# Substitutions in a minibinder against a Streptacidiphilus sugar-phosphatase

The target was a sugar-phosphatase from Streptacidiphilus.

Target sequence: MAAHSSAPAVLTVDAVLFDNDGTLIDSVDSVRRSWALWAQEAGLPSEQLDKVGYLGRRVHEVIGELLPEQEVAEAAARVQQLELADAVNSRLLPGAEELLSALPRDRWAVVTATSRVLALRRFSTLGLTVPMLVGAEDVRRGHPDPEAFLTAAERLGVAPSRCLVVEDTPAGLAAGRAAGMRTLALATSHDPDELDADVMIADLSQVRPLVERDGTLALLVG

Starting binder sequence: GPTFRFHLTYRSKKLGVEKSVDIEVEKLPGETVDEVLIKVVYAFDRAFAAMGVSADLAAERDRVLEAAVAAVDEYFDDGILPEIVELEIEDDD

Predicted structure:
Amino acid sequence: MAAHSSAPAVLTVDAVLFDNDGTLIDSVDSVRRSWALWAQEAGLPSEQLDKVGYLGRRVHEVIGELLPEQEVAEAAARVQQLELADAVNSRLLPGAEELLSALPRDRWAVVTATSRVLALRRFSTLGLTVPMLVGAEDVRRGHPDPEAFLTAAERLGVAPSRCLVVEDTPAGLAAGRAAGMRTLALATSHDPDELDADVMIADLSQVRPLVERDGTLALLVG
Amino acid sequence: GPTFRFHLTYRSKKLGVEKSVDIEVEKLPGETVDEVLIKVVYAFDRAFAAMGVSADLAAERDRVLEAAVAAVDEYFDDGILPEIVELEIEDDD
């Protein structure tokens, strides 16, 4: 197990790129239930579903690894329907509201493997204002490909080396590293030893931002 | 800033209902496309509820939202703002 500092660490960045499910929103169980129901309907063994690693990945790409190409569109639509039907009162994860409220609106974005419409609906339901969203439709390749994070950085006008990726999944953290970004992992959906990041924390209440005079973000972690 | 105008019609032969509503969402100065879209989605979800559009019509509701999103995206991409966007949900089964 990697050593964890008990002293505060400071991360100096110009932008923060947040994943949504399992990072900002307490929705991982809802996602798992939806996939489990679909797998049951499709006659797919749970072991096969678990092996593919669906969390943090785009639905059509995951299904493309499980089913023939001709069946992908219908199956992907069914998973998305089940996700919508399992929609419950989602809540922000601990510390998310406070952190987002403290960040300048031009210095953060949400990057999600889910569709833009689903993400926008979740934000509107939570009363959450999100200045920048990169969703599944905005990229050609999903996590672990870096494209989504690079797209967000470009839209914010921030160099990748000055970005922090906040993620809870191996695929998302791999995308951040491939983008040349710093990484902060939350242990909300995977065992800590499955996560490879520069910093790891339990929840976002451990992060306090300070906006410096030159506009740089100093994130106090710990 | 510009106002996005949508005319949404819900028609159900099963229930004998036809309802229409106008949805208007103003882009405020400095708002990003995503900030506008969150307001649009909120307005549409309230309209669906007010017209009694069933949860069973989830795919139809999503298709309508995607069309509304596309109209807003088109303005931010190309500056095109239609006078009104006509949208329809049918429940014929």
């Amino acid at each position: 197990m990697a050593a964890h500092s008990s002293a505060p660490a400071v991360l100096t960045v110009d932008a923060v790129l947040f994943d949504n499910d399992g990072t900002l929103i307490d929705s991982v169980d809802s996602v798992r239930r939806s996939w489990a129901l679909w797998a049951q309907e499709a006659g797919l063994p749970s072991e096969q579903l678990d092996k593919v690693g669906y969390l943090g990945r785009r639905v059509h790409e995951v299904i493309g690894e499980l089913l023939p190409e001709q069946e992908v569109a219908e199956a992907a639509a069914r998973v998305q329907q089940l996700e919508l039907a399992d929609a419950v009162n989602s809540r922000l994860l601990p510390g998310a509201e406070e952190l987002l409220s403290a960040l300048p609106r031009d210095r953060w974005a949400v990057v999600t493997a889910t569709s833009r419409v689903l993400a926008l609906r979740r934000f509107s339901t939570l009363g959450l204002t999100v200045p920048m969203l990169v969703g599944a439709e905005d990229v050609r390749r999903g996590h672990p490909d870096p494209e989504a994070f690079l797209t967000a950085a470009e839209r914010l006008g921030v160099a990748p080396s000055r970005c922090l990726v906040v993620e809870d999944t191996p695929a998302g953290l791999a995308a951040g590293r491939a983008a040349g970004m710093r990484t902060l992992a939350l242990a909300t959906s995977h065992d800590p030893d499955e996560l490879d990041a520069d910093v790891m924390i339990a929840d976002l209440s451990q992060v306090r931002p300070l906006v410096e005079r030159d506009g740089t973000l100093a994130l106090l972690v710990g | 800033g510009p106002t996005f105008r949508f005319h949404l019609t819900y028609r159900s032969k099963k229930l004998g209902v036809e309802k229409s509503v106008d949805i208007e969402v103003e882009k405020l100065p400095g708002e990003t496309v995503d900030e506008v879209l969150i307001k649009v989605v909120y307005a549409f979800d309230r309209a669906f509820a007010a017209m009694g559009v069933s949860a069973d019509l989830a795919a139809e509701r999503d298709r309508v939202l995607e069309a509304a999103v596309a109209a807003v995206d088109e303005y931010f991409d190309d500056g095109i703002l239609p006078e009104i966007v006509e949208l329809e949900i049918e429940d014929d089964d």

All structures and binding effects described here were computed, and none was measured.

## Trial 1: L37→Q

In the starting binder, which served as the first template, L37 of helix 1 rested against target L120. Its replacement with glutamine greatly improved predicted binding, and the variant became the template. Q37 kept the L120 contact and hydrogen-bonded to target R116, suggesting that an amide suited this boundary between nonpolar and charged surface. Elsewhere, binder E66 and V69 gained contacts with target V117 and L120, while binder I38 left target T129 and binder D73 lost its salt bridge to R116.

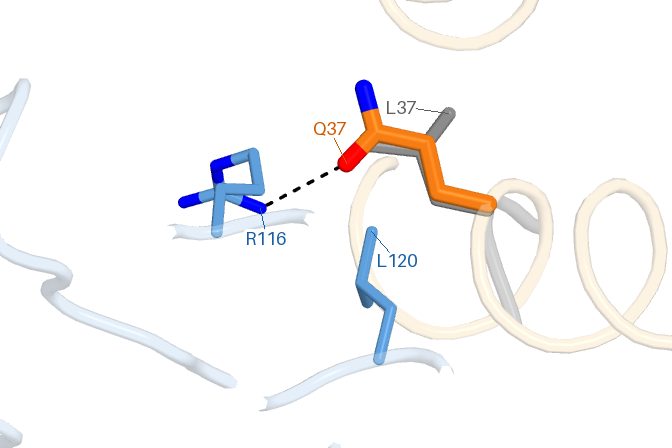
L37→Q beside target R116 and L120, with the old side chain in gray, the new one in orange and target residues in blue. These views use one predicted model apiece and draw its polar contacts as dashes; the text follows the consensus of the predictions, so the two can differ.

## Trial 2: D62→R

Binder D62, in helix 2, touched target L84 and formed a salt bridge with target R121. Arginine here was expected to reduce affinity sharply, and the template was kept. The variant could not be placed reliably on the target, possibly because reversing the charge turned attraction to R121 into repulsion.

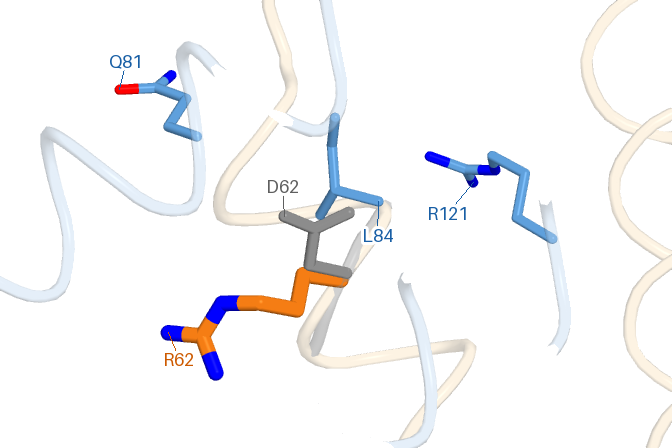
D62→R superimposed on the template's pose, with target Q81, L84 and R121.

## Trial 3: Y42→A/D62→R

This trial combined arginine at binder position 62 with alanine in place of Y42, a helix 1 residue that only grazed target S124. Predicted binding improved, and both substitutions entered the template.

R62 lay against target Q80, Q81 and L84 and hydrogen-bonded to Q80. Binder A59 reached Q81, binder L65 lost its packing against target V117, and binder R61 came close to the similarly charged target R121. Comparison with trial 2 suggested that removing the bulky tyrosine let the binder settle in a way that accommodated arginine, although Y42→A was not tested alone.

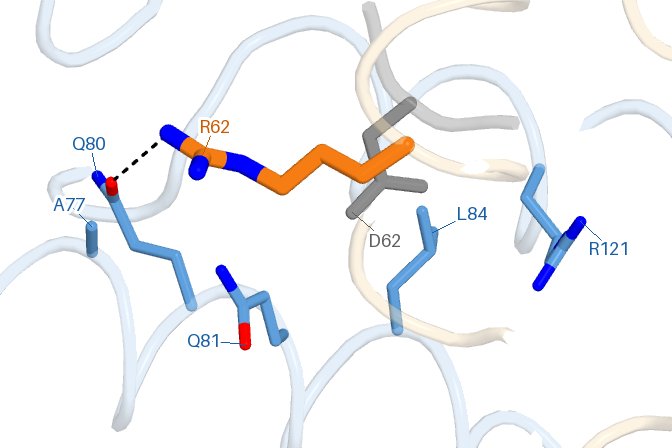
D62→R with target A77, Q80, Q81, L84 and R121.

## Trial 4: R62→K

Lysine replaced binder R62, which contacted target Q80, Q81 and L84. Predicted binding was essentially unchanged, and the template retained arginine. K62 touched the same residues without the hydrogen bond to Q80, so a long side chain lying along this target helix probably mattered more than that bond.

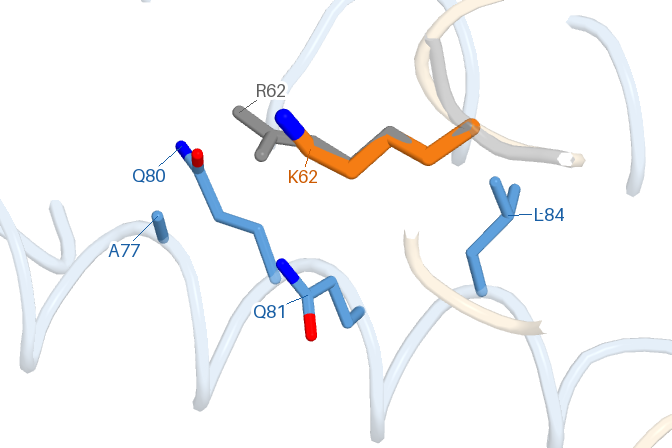
R62→K with target A77, Q80, Q81 and L84.

## Trial 5: D34→P/F48→L

Both substitutions lay in binder helix 1. D34 formed a salt bridge with target R116, touched target M132 and L133, and hydrogen-bonded to the L133 backbone, whereas F48 only brushed target R121. The pair was expected to hurt binding severely and was not retained.

The binder shifted on the target, neither new residue held a steady contact, and binder V69 lost contact with R116. Proline could not reproduce the polar interactions of aspartate and may have disturbed the helix, but the effects of the two substitutions could not be separated.

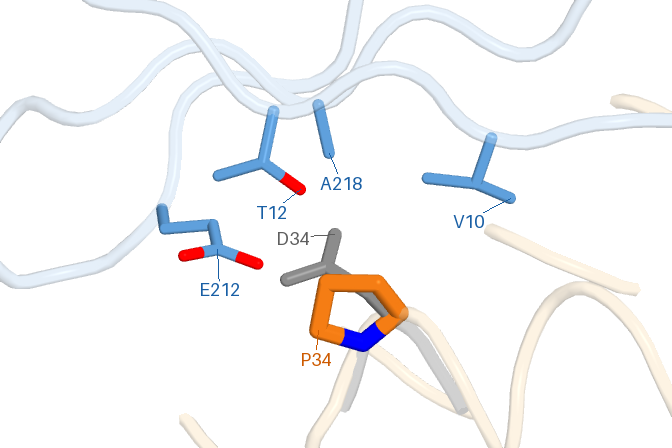
D34→P with the earlier binder superimposed on the new pose, showing target V10, T12, E212 and A218.

## Trial 6: V41→L

V41, in binder helix 1, sat against target L120 and R121. With leucine, predicted binding was greatly reduced, so valine stayed. No dependable model of the complex emerged. Because both residues are hydrophobic, the likely difficulty was shape: the space against the target helix may have been too shallow for leucine.

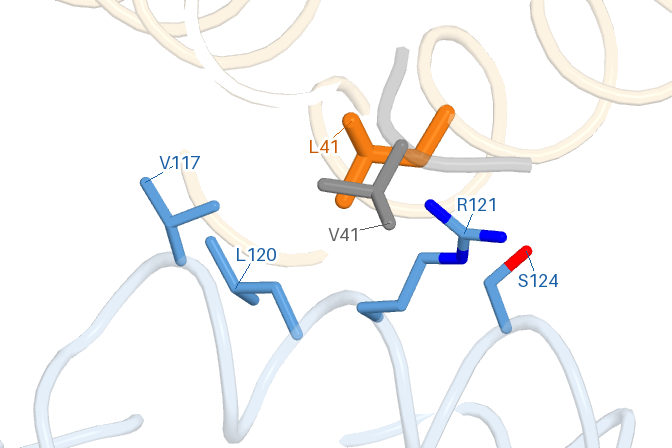
V41→L with target V117, L120, R121 and S124.

## Trial 7: R62→K/L65→S

In binder helix 2, R62 lay along target Q80, Q81 and L84, while L65 made only glancing contact with target L84, V117 and R121. Together the substitutions were expected to reduce affinity, and neither was kept.

K62 touched Q80 and L84, and S65 touched V117. Binder D45 gained packing against R121, and binder E66 approached another acid, target E137. Since lysine alone had been neutral in trial 4, serine was the likelier cause, perhaps because it supplied less nonpolar bulk.

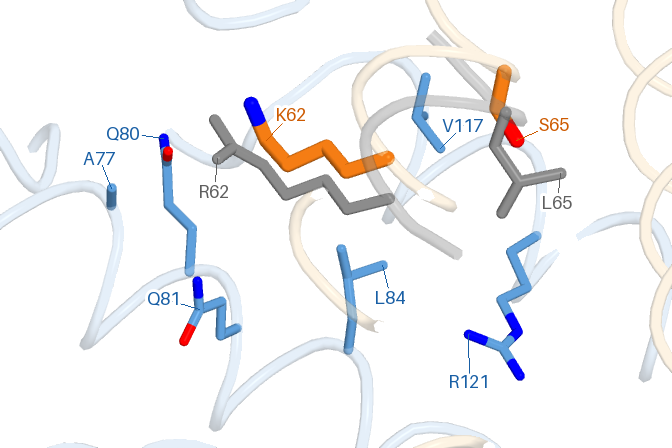
R62→K/L65→S with target A77, Q80, Q81, L84, V117 and R121.

## Trial 8: I38→P

Binder I38, in helix 1, nestled against target F123, S124 and V130. Predicted binding fell steeply with proline, and the template stood. The modelling gave no trustworthy bound arrangement. Proline lacks the backbone NH needed for helical hydrogen bonding, so it probably distorted the helix as well as removing a well-fitted hydrophobic side chain.

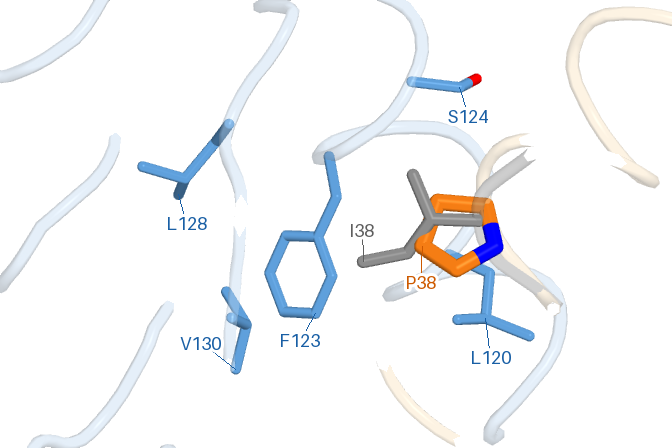
I38→P with target L120, F123, S124, L128 and V130.

## Trial 9: R61→Q

R61, in binder helix 2, lay near the positive charge of target R121. Glutamine was expected to enhance affinity and was carried into the template. Q61 hydrogen-bonded to R121, and binder L65 regained its packing against target V117. The neutral amide presumably relieved repulsion while offering the target arginine an acceptor.

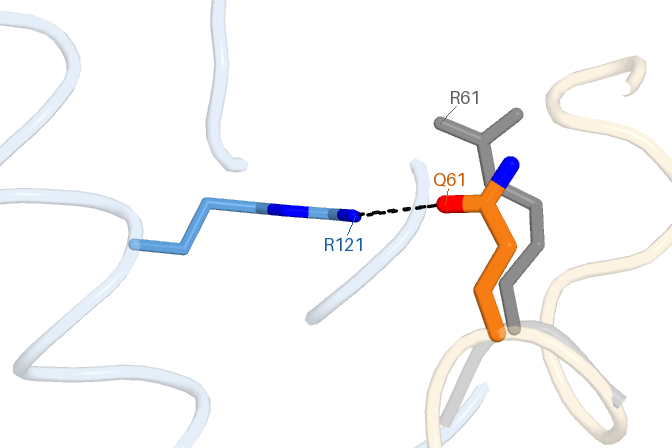
R61→Q with target R121.

## Trial 10: Q61→A

Binder Q61, with its hydrogen bond to target R121, was next shortened to alanine. Predicted binding was much reduced, and glutamine was retained. The variant had no well-defined position on the target. Alanine also lacks a positive charge, so relief of repulsion seemed insufficient to explain trial 9; side-chain reach and hydrogen bonding probably counted too.

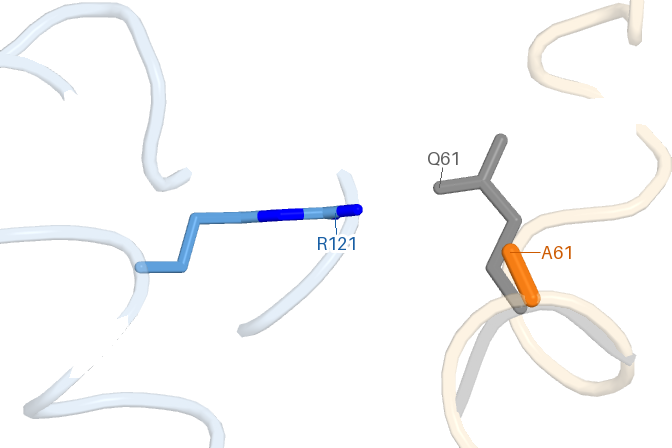
Q61→A superimposed on the template's pose, with target R121.

## Trial 11: D45→L

D45, in binder helix 1, formed a salt bridge with target R121. Leucine was expected to hurt binding and was not adopted. L45 rested against R121, and the backbones of binder I38 and A42 gained hydrogen bonds to target S124. These additions apparently did not compensate for the lost charge pair.

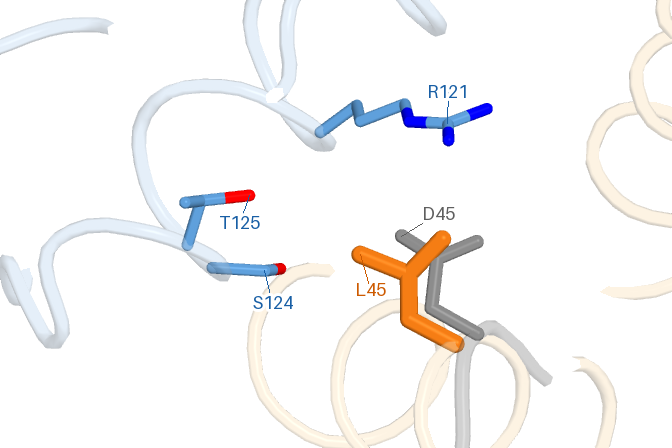
D45→L with target R121, S124 and T125.

## Trial 12: E35→N

Binder E35, in helix 1, made a salt bridge with target R105 and lay against target loop residues T129 and P131. Asparagine reduced predicted binding, leaving the template as it was. N35 exchanged those contacts for a hydrogen bond to the backbone of target V130. Shorter and uncharged, it was probably unable to span the loop and engage R105.

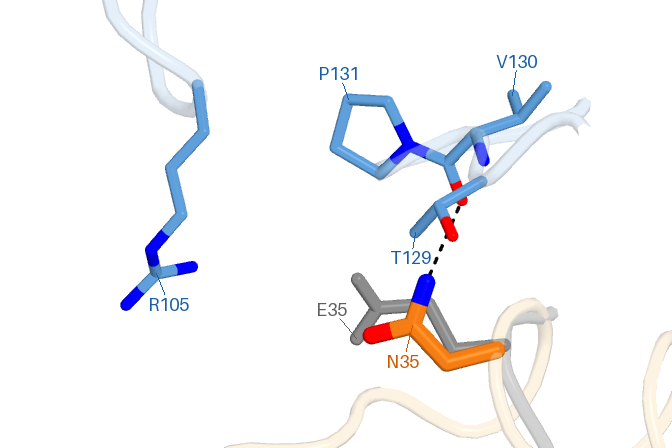
E35→N with target R105, T129, V130 and P131.

## Trial 13: D34→S

Serine replaced binder D34, the partner of target R116 and of the target strand at M132 and L133. Little change in affinity was expected, and aspartate remained in the template. S34 instead hydrogen-bonded to the backbone of target V130 and P131. The salt bridge thus appeared dispensable when other polar contacts took its place.

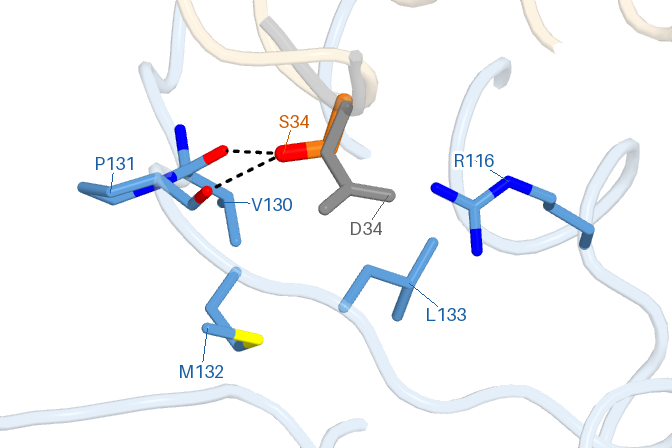
D34→S with target R116, V130, P131, M132 and L133.

## Trial 14: L65→V

In this template, L65 of binder helix 2 leaned on target V117. Valine was expected to reduce affinity greatly and was set aside. V65 still touched V117, but binder A58 lost contact with target Q81. These small differences did not explain so large an effect, although valine's shorter reach and lower helix propensity may have contributed.

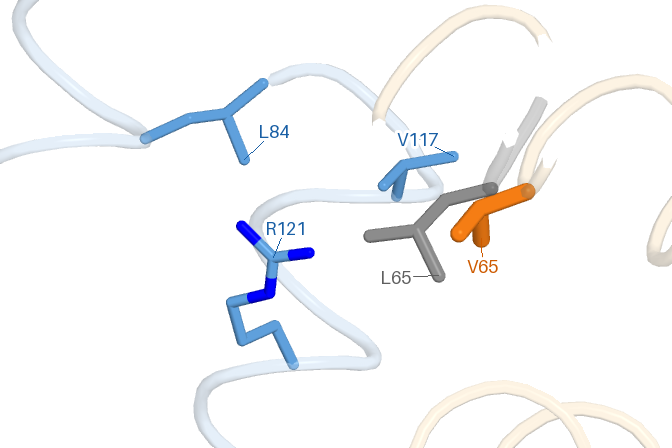
L65→V with target L84, V117 and R121.

## Trial 15: A42→T

A42, in binder helix 1, scarcely reached target S124. Threonine left predicted binding about the same, so alanine was kept. T42 formed a hydrogen bond to S124, which may have gained little because both hydroxyl groups could otherwise bond to water.

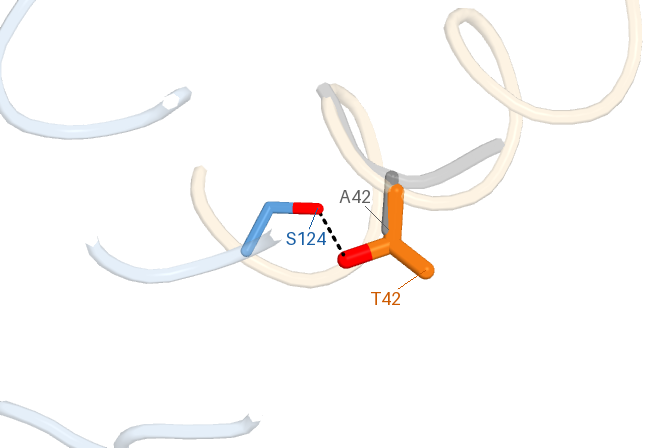
A42→T with target S124.

## Trial 16: D34→R/L65→H

Binder D34 engaged target R116, M132 and L133 from helix 1, and binder L65 met target V117 from helix 2. Predicted binding was far poorer with the two substitutions, and both were dropped. No reliable bound structure was obtained. Arginine could have been repelled by R116, and the polar histidine ring could have fitted poorly against V117, but neither was tested alone.

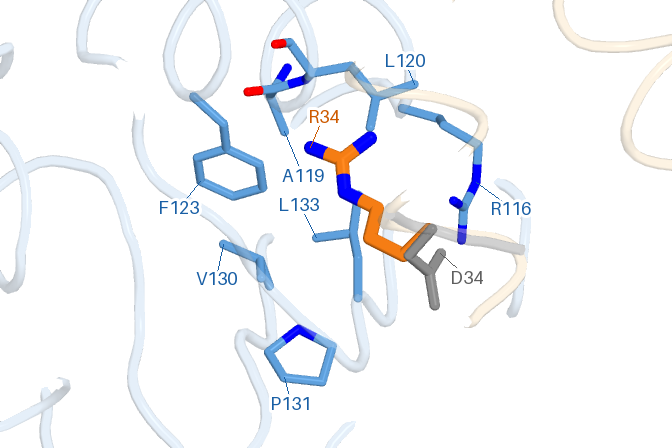
D34→R superimposed on the template's pose, with target R116, A119, L120, F123, V130, P131 and L133.

## Trial 17: Q37→D/V41→K

Binder Q37 and V41, a turn apart in helix 1, both touched target L120; Q37 also hydrogen-bonded to target R116, and V41 contacted target R121. This combination was expected to hurt binding badly, and the template was unaltered. The binder's placement became uncertain. Putting charges against L120 was plausibly costly, as was bringing lysine near R121, though the loss could not be assigned to either substitution.

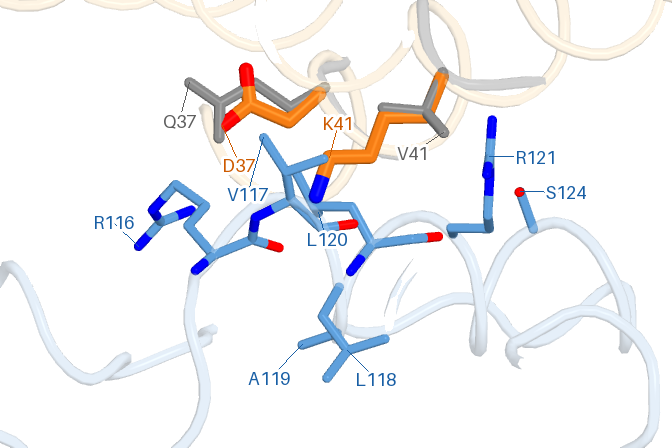
Q37→D/V41→K superimposed on the template's pose, with target R116, V117, L118, A119, L120, R121 and S124.

## Trial 18: D34→E

Binder D34, in contact with target R116, M132 and L133, was lengthened by one methylene group. Predicted binding was effectively unchanged, and the template kept aspartate. E34 preserved the salt bridge, the packing and the backbone hydrogen bond, and also touched target P131. The site seemed roomy enough for either acid.

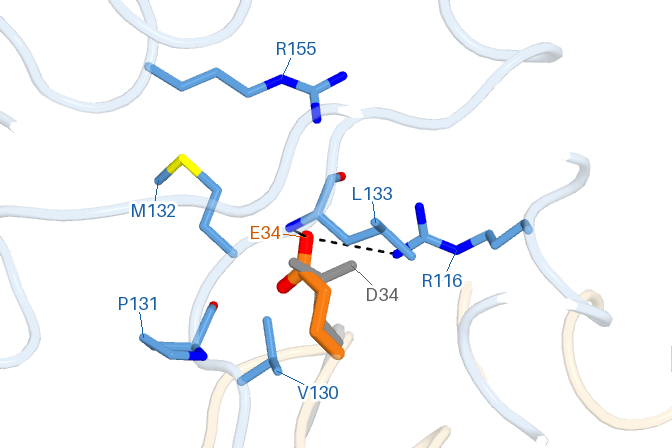
D34→E with target R116, V130, P131, M132, L133 and R155.

## The final design and the target's preferences

The best design was the template established in trial 9, carrying L37→Q/Y42→A/R61→Q/D62→R. Its predicted binding was far better than that of the starting binder, and its interface was modelled with confidence.

Final binder sequence: GPTFRFHLTYRSKKLGVEKSVDIEVEKLPGETVDEVQIKVVAAFDRAFAAMGVSADLAAEQRRVLEAAVAAVDEYFDDGILPEIVELEIEDDD

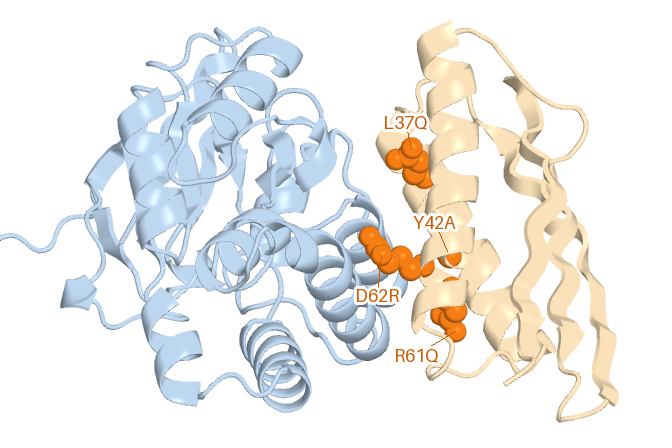
The final complex, with the target in pale blue, the binder in pale orange and side chains that differ from the start as orange spheres.

The predictions favored a closely fitted hydrophobic center: binder I38 against target F123 and V130, binder V41 against target L120, and binder L65 against target V117. Around it, they favored acids or amides facing the target's arginines, with E35 for target R105, Q37 for target R116, and both D45 and Q61 for target R121.

Other binder positions were more permissive. Position 34 accepted aspartate, glutamate or serine, each hydrogen-bonding to the target backbone. Position 42 accepted alanine or threonine, and with alanine there, position 62 took arginine or lysine along target Q80 and L84. Binder T32, A58, A59, E66 and V69 also contacted the target but were not varied.

The predictions argued against proline in helix 1, leucine at 41, shorter side chains at 61 or 65, loss of the acids at 35 and 45, and arginine at 62 while tyrosine remained at 42. Less certainly, they disfavored new charges beside target L120. At the center, even exchanging valine and leucine carried a large predicted cost, so the favored side chains had to match the target in shape as well as hydrophobicity.